Q: The target is an XRE family transcriptional regulator with a cupin sensor, from Bacteroidia.

Target sequence: MKRLGSRIKKKRELLGMPLGEVARLAGISSSALSQIENAKAFPSIITLKSVANAIGSTVGELIGENEMAAPAPIVSDQDKILVDKNETGAALYMLTHREEGRIMGAYQVVLEKGASSGDWMKKHSGQEFSYIVAGEVTFFVDDQTYAMNKGDSLYTNSQKRREVVNSGSSMAEVLWVITPPYF

Starting binder sequence: MSKREKIARILRKAREKLSMKEFGEAIIAYNAYREERQGPDPGHFSDADPAEAERFFEEFVKER

Computed backbone of the complex, before any changes:
């Protein structure tokens, strides 16, 4: 809805058409068109088609049909999204785009010396995979405890209580994959 | 029980008695202690001497 209104306004302005002229051609009031452009009202299909015709566009173009394509499959290192940091010196990055329908999410857990994942590894209905990219960590999984080095991996279900702590003397990095994702 | 398993058990005991932040502090302190005794590259934490580690963490917990 917000993007619909801005697309209408941008197209109108590109054509040099006053708001009142577009409203007249679309058969609606200037007030109604202003509310649509500012995302304060959503137009009927009939109204949207009339507005599209008035500005030489199509309903598909205005709703962003071609722009609804999936994001690129690559997330470069500089484009990864910081999800959270905690007070122990841990940072959580999202390595995959957040999209409806994805059944897998990949994350990078960066741990300063002594840092913990804290409460990020929530109980959930699912399965998880972790891989130690750098450093040494200790993984707590319910009543079990695993000392893990670079190259080690861990498969768990999300119903278990989980925490990873950097038990080494340098920065640690854990690749963390969640199915289904829960943040 | 291997050294790795003994160390893991020691860390669990300490984690149960220390807050998340305190446990991180204990880890940092123990690695500094190992570095002092063995030089700047004392090897993997999982290969530490279990008796030394147990004593260190027990003392750290007591002082809290």
């Amino acid at each position: 809805m917000k993007r619909l209104g801005s697309r209408i306004k941008k197209k109108r302005e590109l054509l040099g058409m006053p708001l009142g002229e577009v409203a007249r051609l679309a058969g609606i009031s200037s007030s109604a068109l202003s509310q649509i452009e500012n995302a304060k009202a959503f137009p009927s299909i009939i109204t949207l088609k009339s507005v599209a015709n008035a500005i030489g566009s199509t309903v598909g173009e205005l709703i962003g049909e071609n722009e609804m394509a999936a994001p690129a499959p690559i997330v470069s290192d500089q484009d990864k999204i910081l999800v959270d940091k905690n007070e122990t010196g841990a940072a959580l990055y999202m390595l995959t785009h957040r999209e409806e329908g994805r059944i897998m999410g990949a994350y990078q857990v960066v741990l300063e010396k002594g840092a913990s994942s804290g409460d990020w590894m929530k109980k959930h209905s699912g399965q998880e995979f972790s891989y130690i990219v750098a450093g040494e960590v200790t993984f707590f999984v319910d009543d079990q405890t695993y000392a893990m080095n670079k190259g080690d991996s861990l498969y768990t279900n999300s119903q278990k209580r989980r925490e990873v702590v950097n038990s080494g003397s340098s920065m640690a990095e854990v690749l963390w994959v969640i199915t289904p994702p829960y943040f | 029980m291997s050294k790795r398993e003994k160390i893991a058990r020691i860390l669990r005991k300490a984690r149960e008695k220390l807050s998340m932040k305190e446990f991180g502090e204990a880890i940092i302190a123990y690695n500094a202690y190992r570095e002092e005794r063995q030089g700047p590259d004392p090897g993997h934490f999982s290969d530490a001497d279990p008796a030394e580690a147990e004593r260190f963490f027990e003392e750290f917990v007591k002082e809290r």

A: All structures and outcomes here come from computation, not from experiment.

Q: In the first step, does R4Y weaken binding?

A: Yes, it is predicted to weaken it greatly. Binder Arg4, in helix 1, forms a salt bridge with target Asp152 and lies against target Ala147, hydrogen bonding to its backbone. The tyrosine variant cannot be placed reliably, perhaps because a rigid, neutral ring cannot replace that charge pair. The starting design remains the reference, the best so far, on which each step builds.

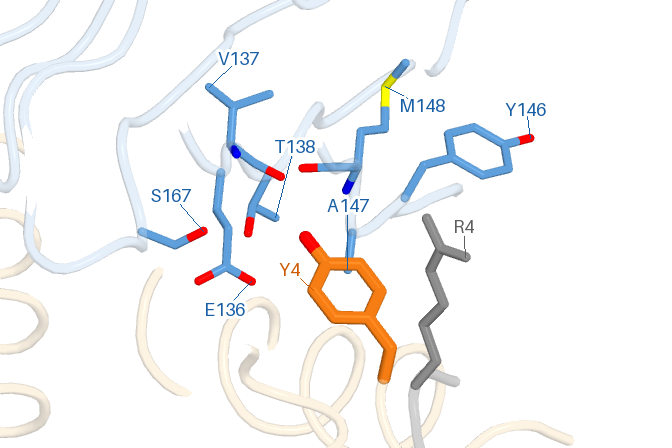
R4Y laid onto the earlier pose, with the old side chain gray, the new one orange, and target residues including Thr138 and Ala147 blue. Dashes in these pictures mark polar contacts in a single prediction; a bond that most other predictions lack is treated as absent in the text.

Q: Can the K62A variant out-bind the reference?

A: No, it ties in the predictions. Binder position 62, in helix 3, makes no lasting target contact as lysine or alanine, which probably explains the indifference. Lys62 stays.

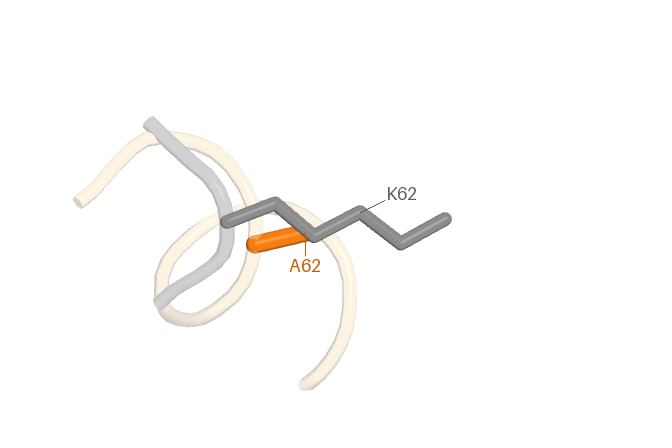
K62A, with no target residue near enough to be drawn.

Q: Should the variant combining R4N, I28D and F45Y bind worse than the reference?

A: Yes, it is expected to bind far worse, and is dropped. In the reference, binder Arg4 pairs with target Asp152, binder Ile28 in helix 2 touches target Lys113, and binder loop residue Phe45 meets target Ser167 and Glu136. The variant has no dependable pose. Losing the salt bridge may contribute, but the three effects cannot be separated.

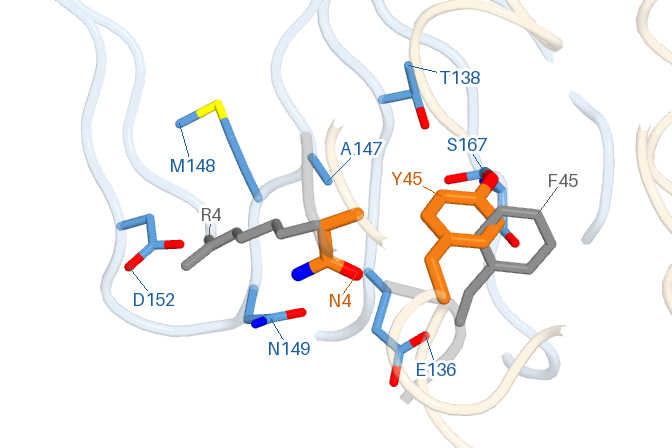
F45Y and R4N, with target residues including Glu136, Ala147, Asp152 and Ser167.

Q: Would you expect F23W to loosen the binder's hold?

A: Yes, the modelled hold loosens sharply. Binder Phe23, in helix 2, rests on target Phe140 and Val165, a hydrophobic patch on the strands. With tryptophan the binder's placement becomes uncertain, suggesting that the double ring is too bulky there. The reference stands.

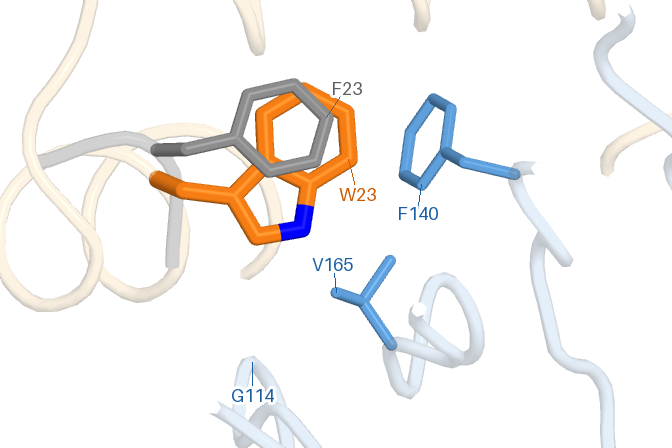
F23W beside target Gly114, Phe140 and Val165.

Q: Would the binder bind better or worse after M20N?

A: Worse, by the prediction. Binder Met20, in helix 2, lies against target loop residues Thr88, Ser116 and Gly118. Asparagine yields no trustworthy pose; being shorter and more polar, it may cover that surface poorly. It is not kept.

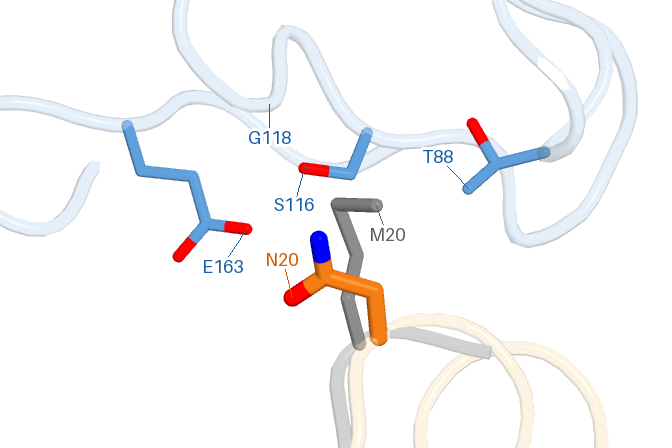
M20N among target Thr88, Ser116, Gly118 and Glu163.

Q: Does G43Y weaken binding?

A: No, predicted binding looks unaffected. Binder loop residue Gly43 only grazes target Glu136, and tyrosine finds no steady contact. Neighbouring binder His44 gains a hydrogen bond to that glutamate, with no evident net benefit. Gly43 stays.

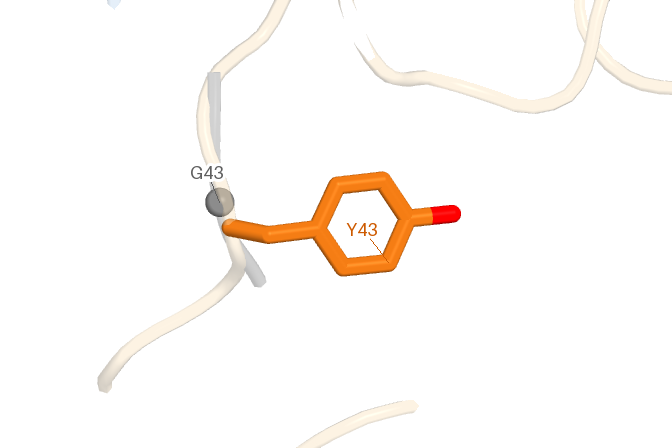
G43Y, with no target residue close enough to appear.

Q: Can the I27Y variant out-bind the reference?

A: No, it is predicted to fall far short. Binder Ile27, in helix 2, sits against target loop residue Ser167. No convincing complex emerges with tyrosine, whose long ring may not fit where a compact, branched side chain does. Ile27 is retained.

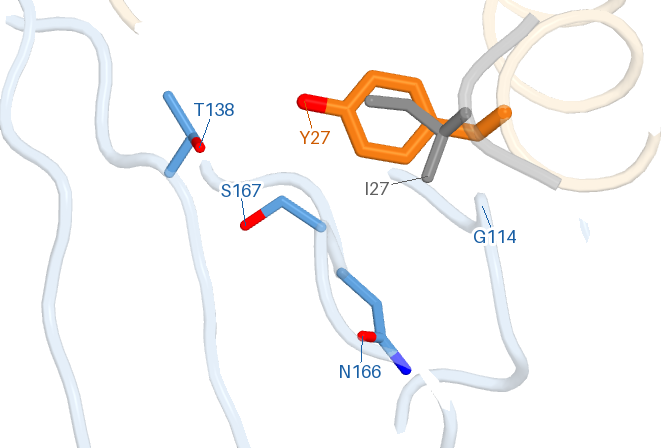
I27Y near target Gly114, Thr138, Asn166 and Ser167.

Q: Should the R15K variant bind worse than the reference?

A: No, it is expected to bind about the same. Binder Arg15, in helix 1, leans on target Phe140 and forms a salt bridge with target Glu163. Lysine does both too, so a long chain ending in a positive charge seems sufficient. With no gain, Arg15 stays.

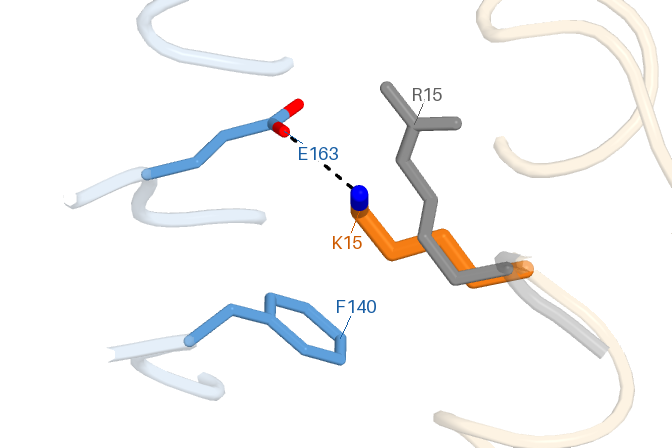
R15K with target Phe140 and Glu163.

Q: Would you expect A8S to loosen the hold?

A: Yes, the computed hold loosens. Binder Ala8, in helix 1, is tucked against target Thr145, while the serine variant has no clear placement. Burying a hydroxyl may be costly, and serine also favors helices less than alanine does. The substitution is discarded.

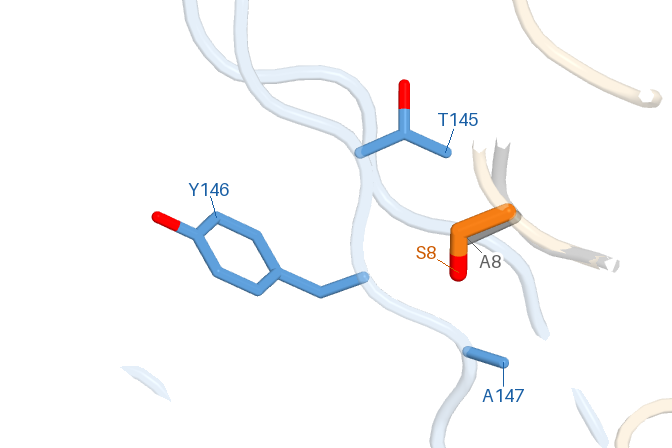
A8S beside target Thr145, Tyr146 and Ala147.

Q: Would binding be better or worse after N31Q?

A: Neither, it is predicted to be similar. Binder Asn31, in helix 2, hydrogen bonds to the backbone of target Ser167 and Gly168 and touches target Ser169. Glutamine keeps the bond to Ser167 and rests against the other two, so this target loop apparently accepts a longer amide. Asn31 remains.

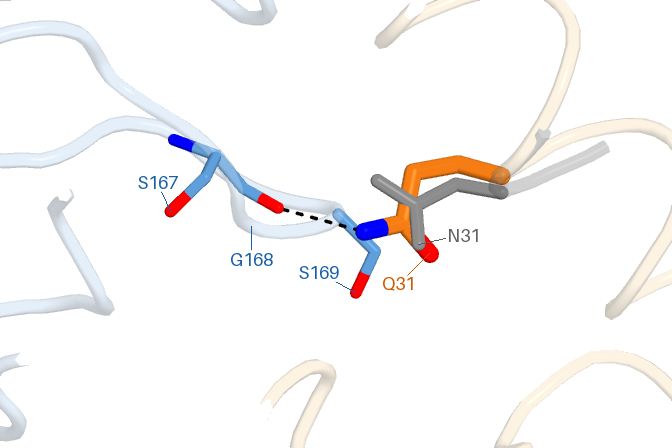
N31Q with target Ser167, Gly168 and Ser169.

Q: Does I27N weaken binding?

A: Yes, predicted binding drops steeply. Binder Ile27's contact with target Ser167 gives way to an unresolved pose. Asparagine is close to isoleucine in size, so nonpolar character, or better support for the helix, probably matters here as well as fit. The reference is unchanged.

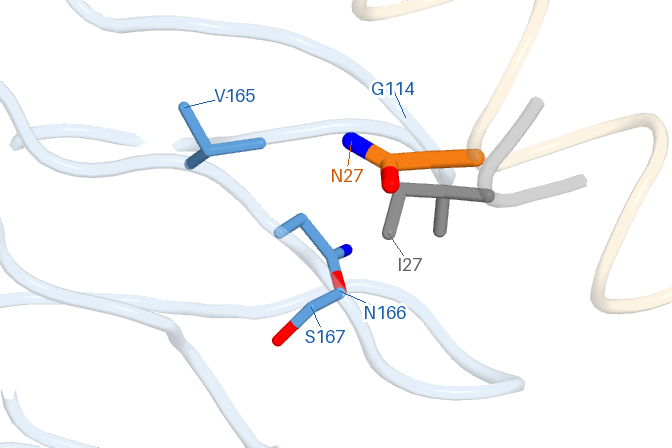
I27N near target Gly114, Val165, Asn166 and Ser167.

Q: Can the H44L variant out-bind the reference?

A: No, the computed result is a tie. Binder loop residue His44 touches target Asn149, whereas leucine touches target Glu136 instead. That looks like an even trade, and it is not adopted at this step.

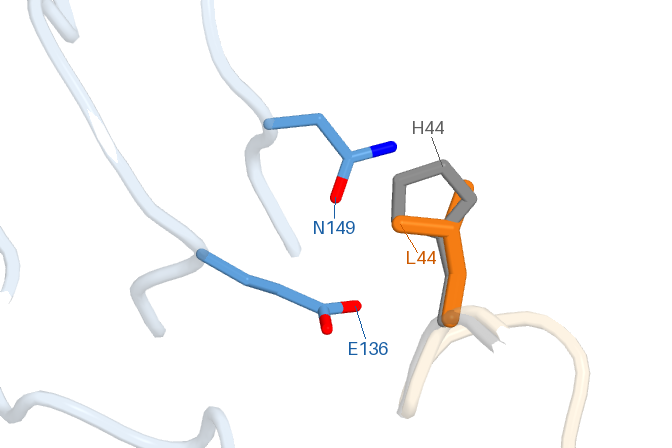
H44L with target Glu136 and Asn149.

Q: Should the variant with M20L, H44L and F45L bind worse than the reference?

A: No, it is expected to bind better, and becomes the new reference. Binder Leu20 keeps methionine's contacts with target Thr88 and Ser116 but loses Gly118. Binder Leu44 reaches target Glu136 as well as Asn149. Binder Leu45, like phenylalanine, touches target Ser167 and hydrogen bonds through its backbone to target Glu136. Binder Ser46 also gains a hydrogen bond to that glutamate. The leucines may fit more snugly together, but none can take individual credit, and H44L alone only ties.

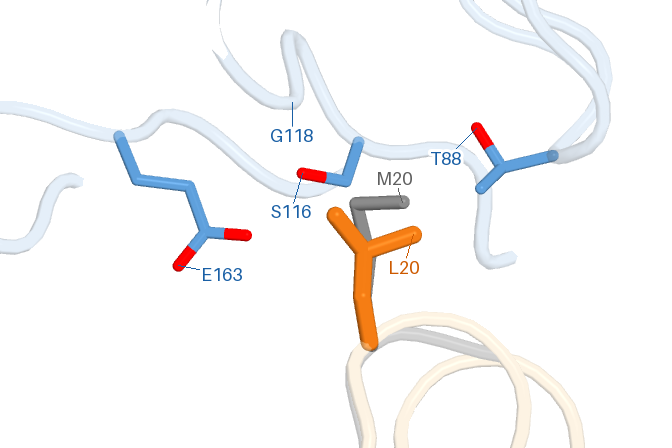
M20L among target Thr88, Ser116, Gly118 and Glu163.

Q: Would you expect F23Y to loosen this new reference's hold?

A: Yes, the predicted hold loosens greatly. Binder Tyr23 still lies on target Phe140 and Val165, and binder Arg12 gains a contact with target Thr145, so the contacts do not explain the loss. The added hydroxyl may be crowded or poorly solvated on this hydrophobic patch. Tyrosine is not kept.

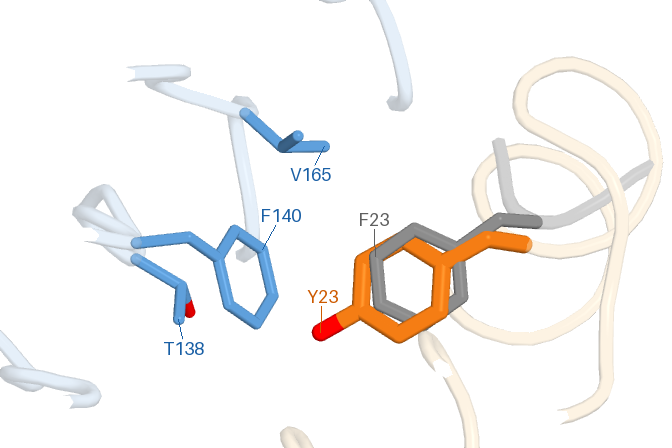
F23Y beside target Thr138, Phe140 and Val165.

Q: Would the binder bind better or worse after S46A?

A: Better, according to the prediction. Binder loop residue Ser46 hydrogen bonds to target Glu136 through both backbone and side chain; alanine keeps only the backbone bond. The contacts alone do not account for the gain, though the hydroxyl's bond may not repay the cost of shedding water. S46A joins the reference.

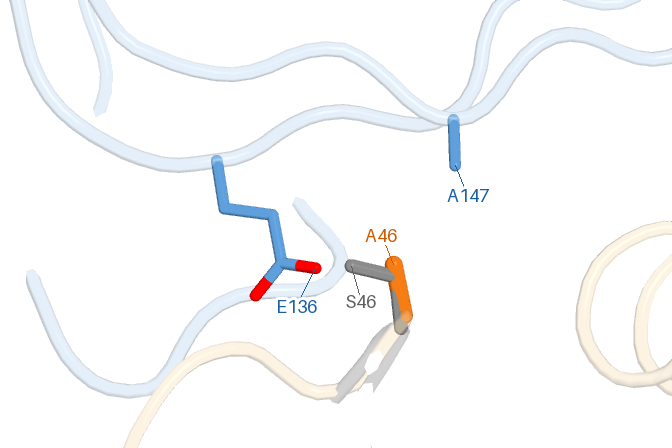
S46A with target Glu136 and Ala147.

Q: Do L11K, F23R and I27A together weaken binding?

A: Yes, the predicted loss is large. In the reference, binder Leu11 in helix 1 covers target Thr138, binder Phe23 covers target Phe140 and Val165, and binder Ile27 meets target Ser167. The variant finds no reliable arrangement on the target. Adding two charges while trimming a nonpolar side chain plausibly spoils this face, though no single substitution can be blamed. All three are dropped.

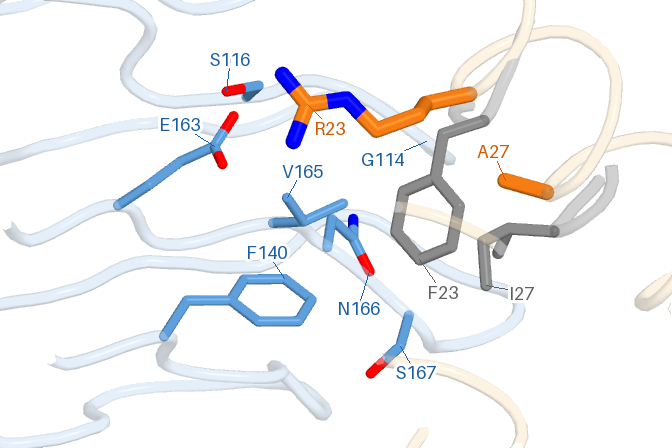
I27A and F23R laid onto the earlier pose, with target residues including Phe140, Val165 and Ser167.

Q: Can the F23L variant out-bind the reference?

A: Yes, it is predicted to, and F23L is carried forward. Binder Leu23 keeps the contact with target Phe140 but gives up target Val165, which binder Ile27 now reaches. Binder Leu20 gains contact with target Glu163, and binder Lys21 with target Thr88. A smaller hydrophobic side chain may let helix 2 settle closer, consistent with the losses predicted for the larger tryptophan and tyrosine.

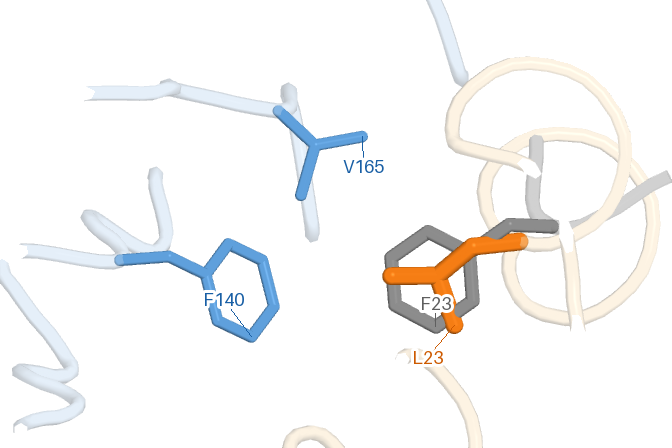
F23L beside target Phe140 and Val165.

Q: Which design is best overall?

A: The one carrying M20L, F23L, H44L, F45L and S46A. It is predicted to bind far better than the start, and its interface is modelled with confidence.

Its sequence is: MSKREKIARILRKAREKLSLKELGEAIIAYNAYREERQGPDPGLLADADPAEAERFFEEFVKER

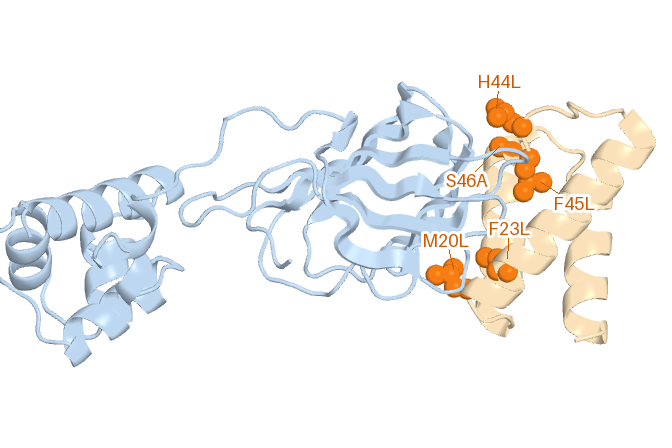
The whole final complex, with the target pale blue, the binder pale orange, and side chains that differ from the start as orange spheres.

Q: What does this target want from a binder?

A: The predictions favor medium-sized aliphatic side chains on binder helix 2: Leu23 on target Phe140, Ile27 on target Val165 and Ser167, and Leu20 by target Ser116 and Glu163. Further along, an amide at binder position 31 suits the target backbone around Ser167.

On binder helix 1, they favor a small Ala8 against target Thr145, and arginine or lysine at position 15 facing target Glu163. Binder Arg4 is preferred to tyrosine, although in the final model it hydrogen bonds to target Asn149 instead of pairing with Asp152. Binder Leu11 rests on target Thr138, and binder Arg12 hydrogen bonds to target Asp142, Gln144 and Thr145, but neither is varied alone.

In the binder loop, the favored design has leucines at 44 and 45 and alanine at 46, with the backbone of the last two bonding to target Glu136. Binder positions 43 and 62 seem to matter little. The predictions disfavor larger aromatic rings at binder positions 23 and 27, and small polar side chains at 8, 20 and 27.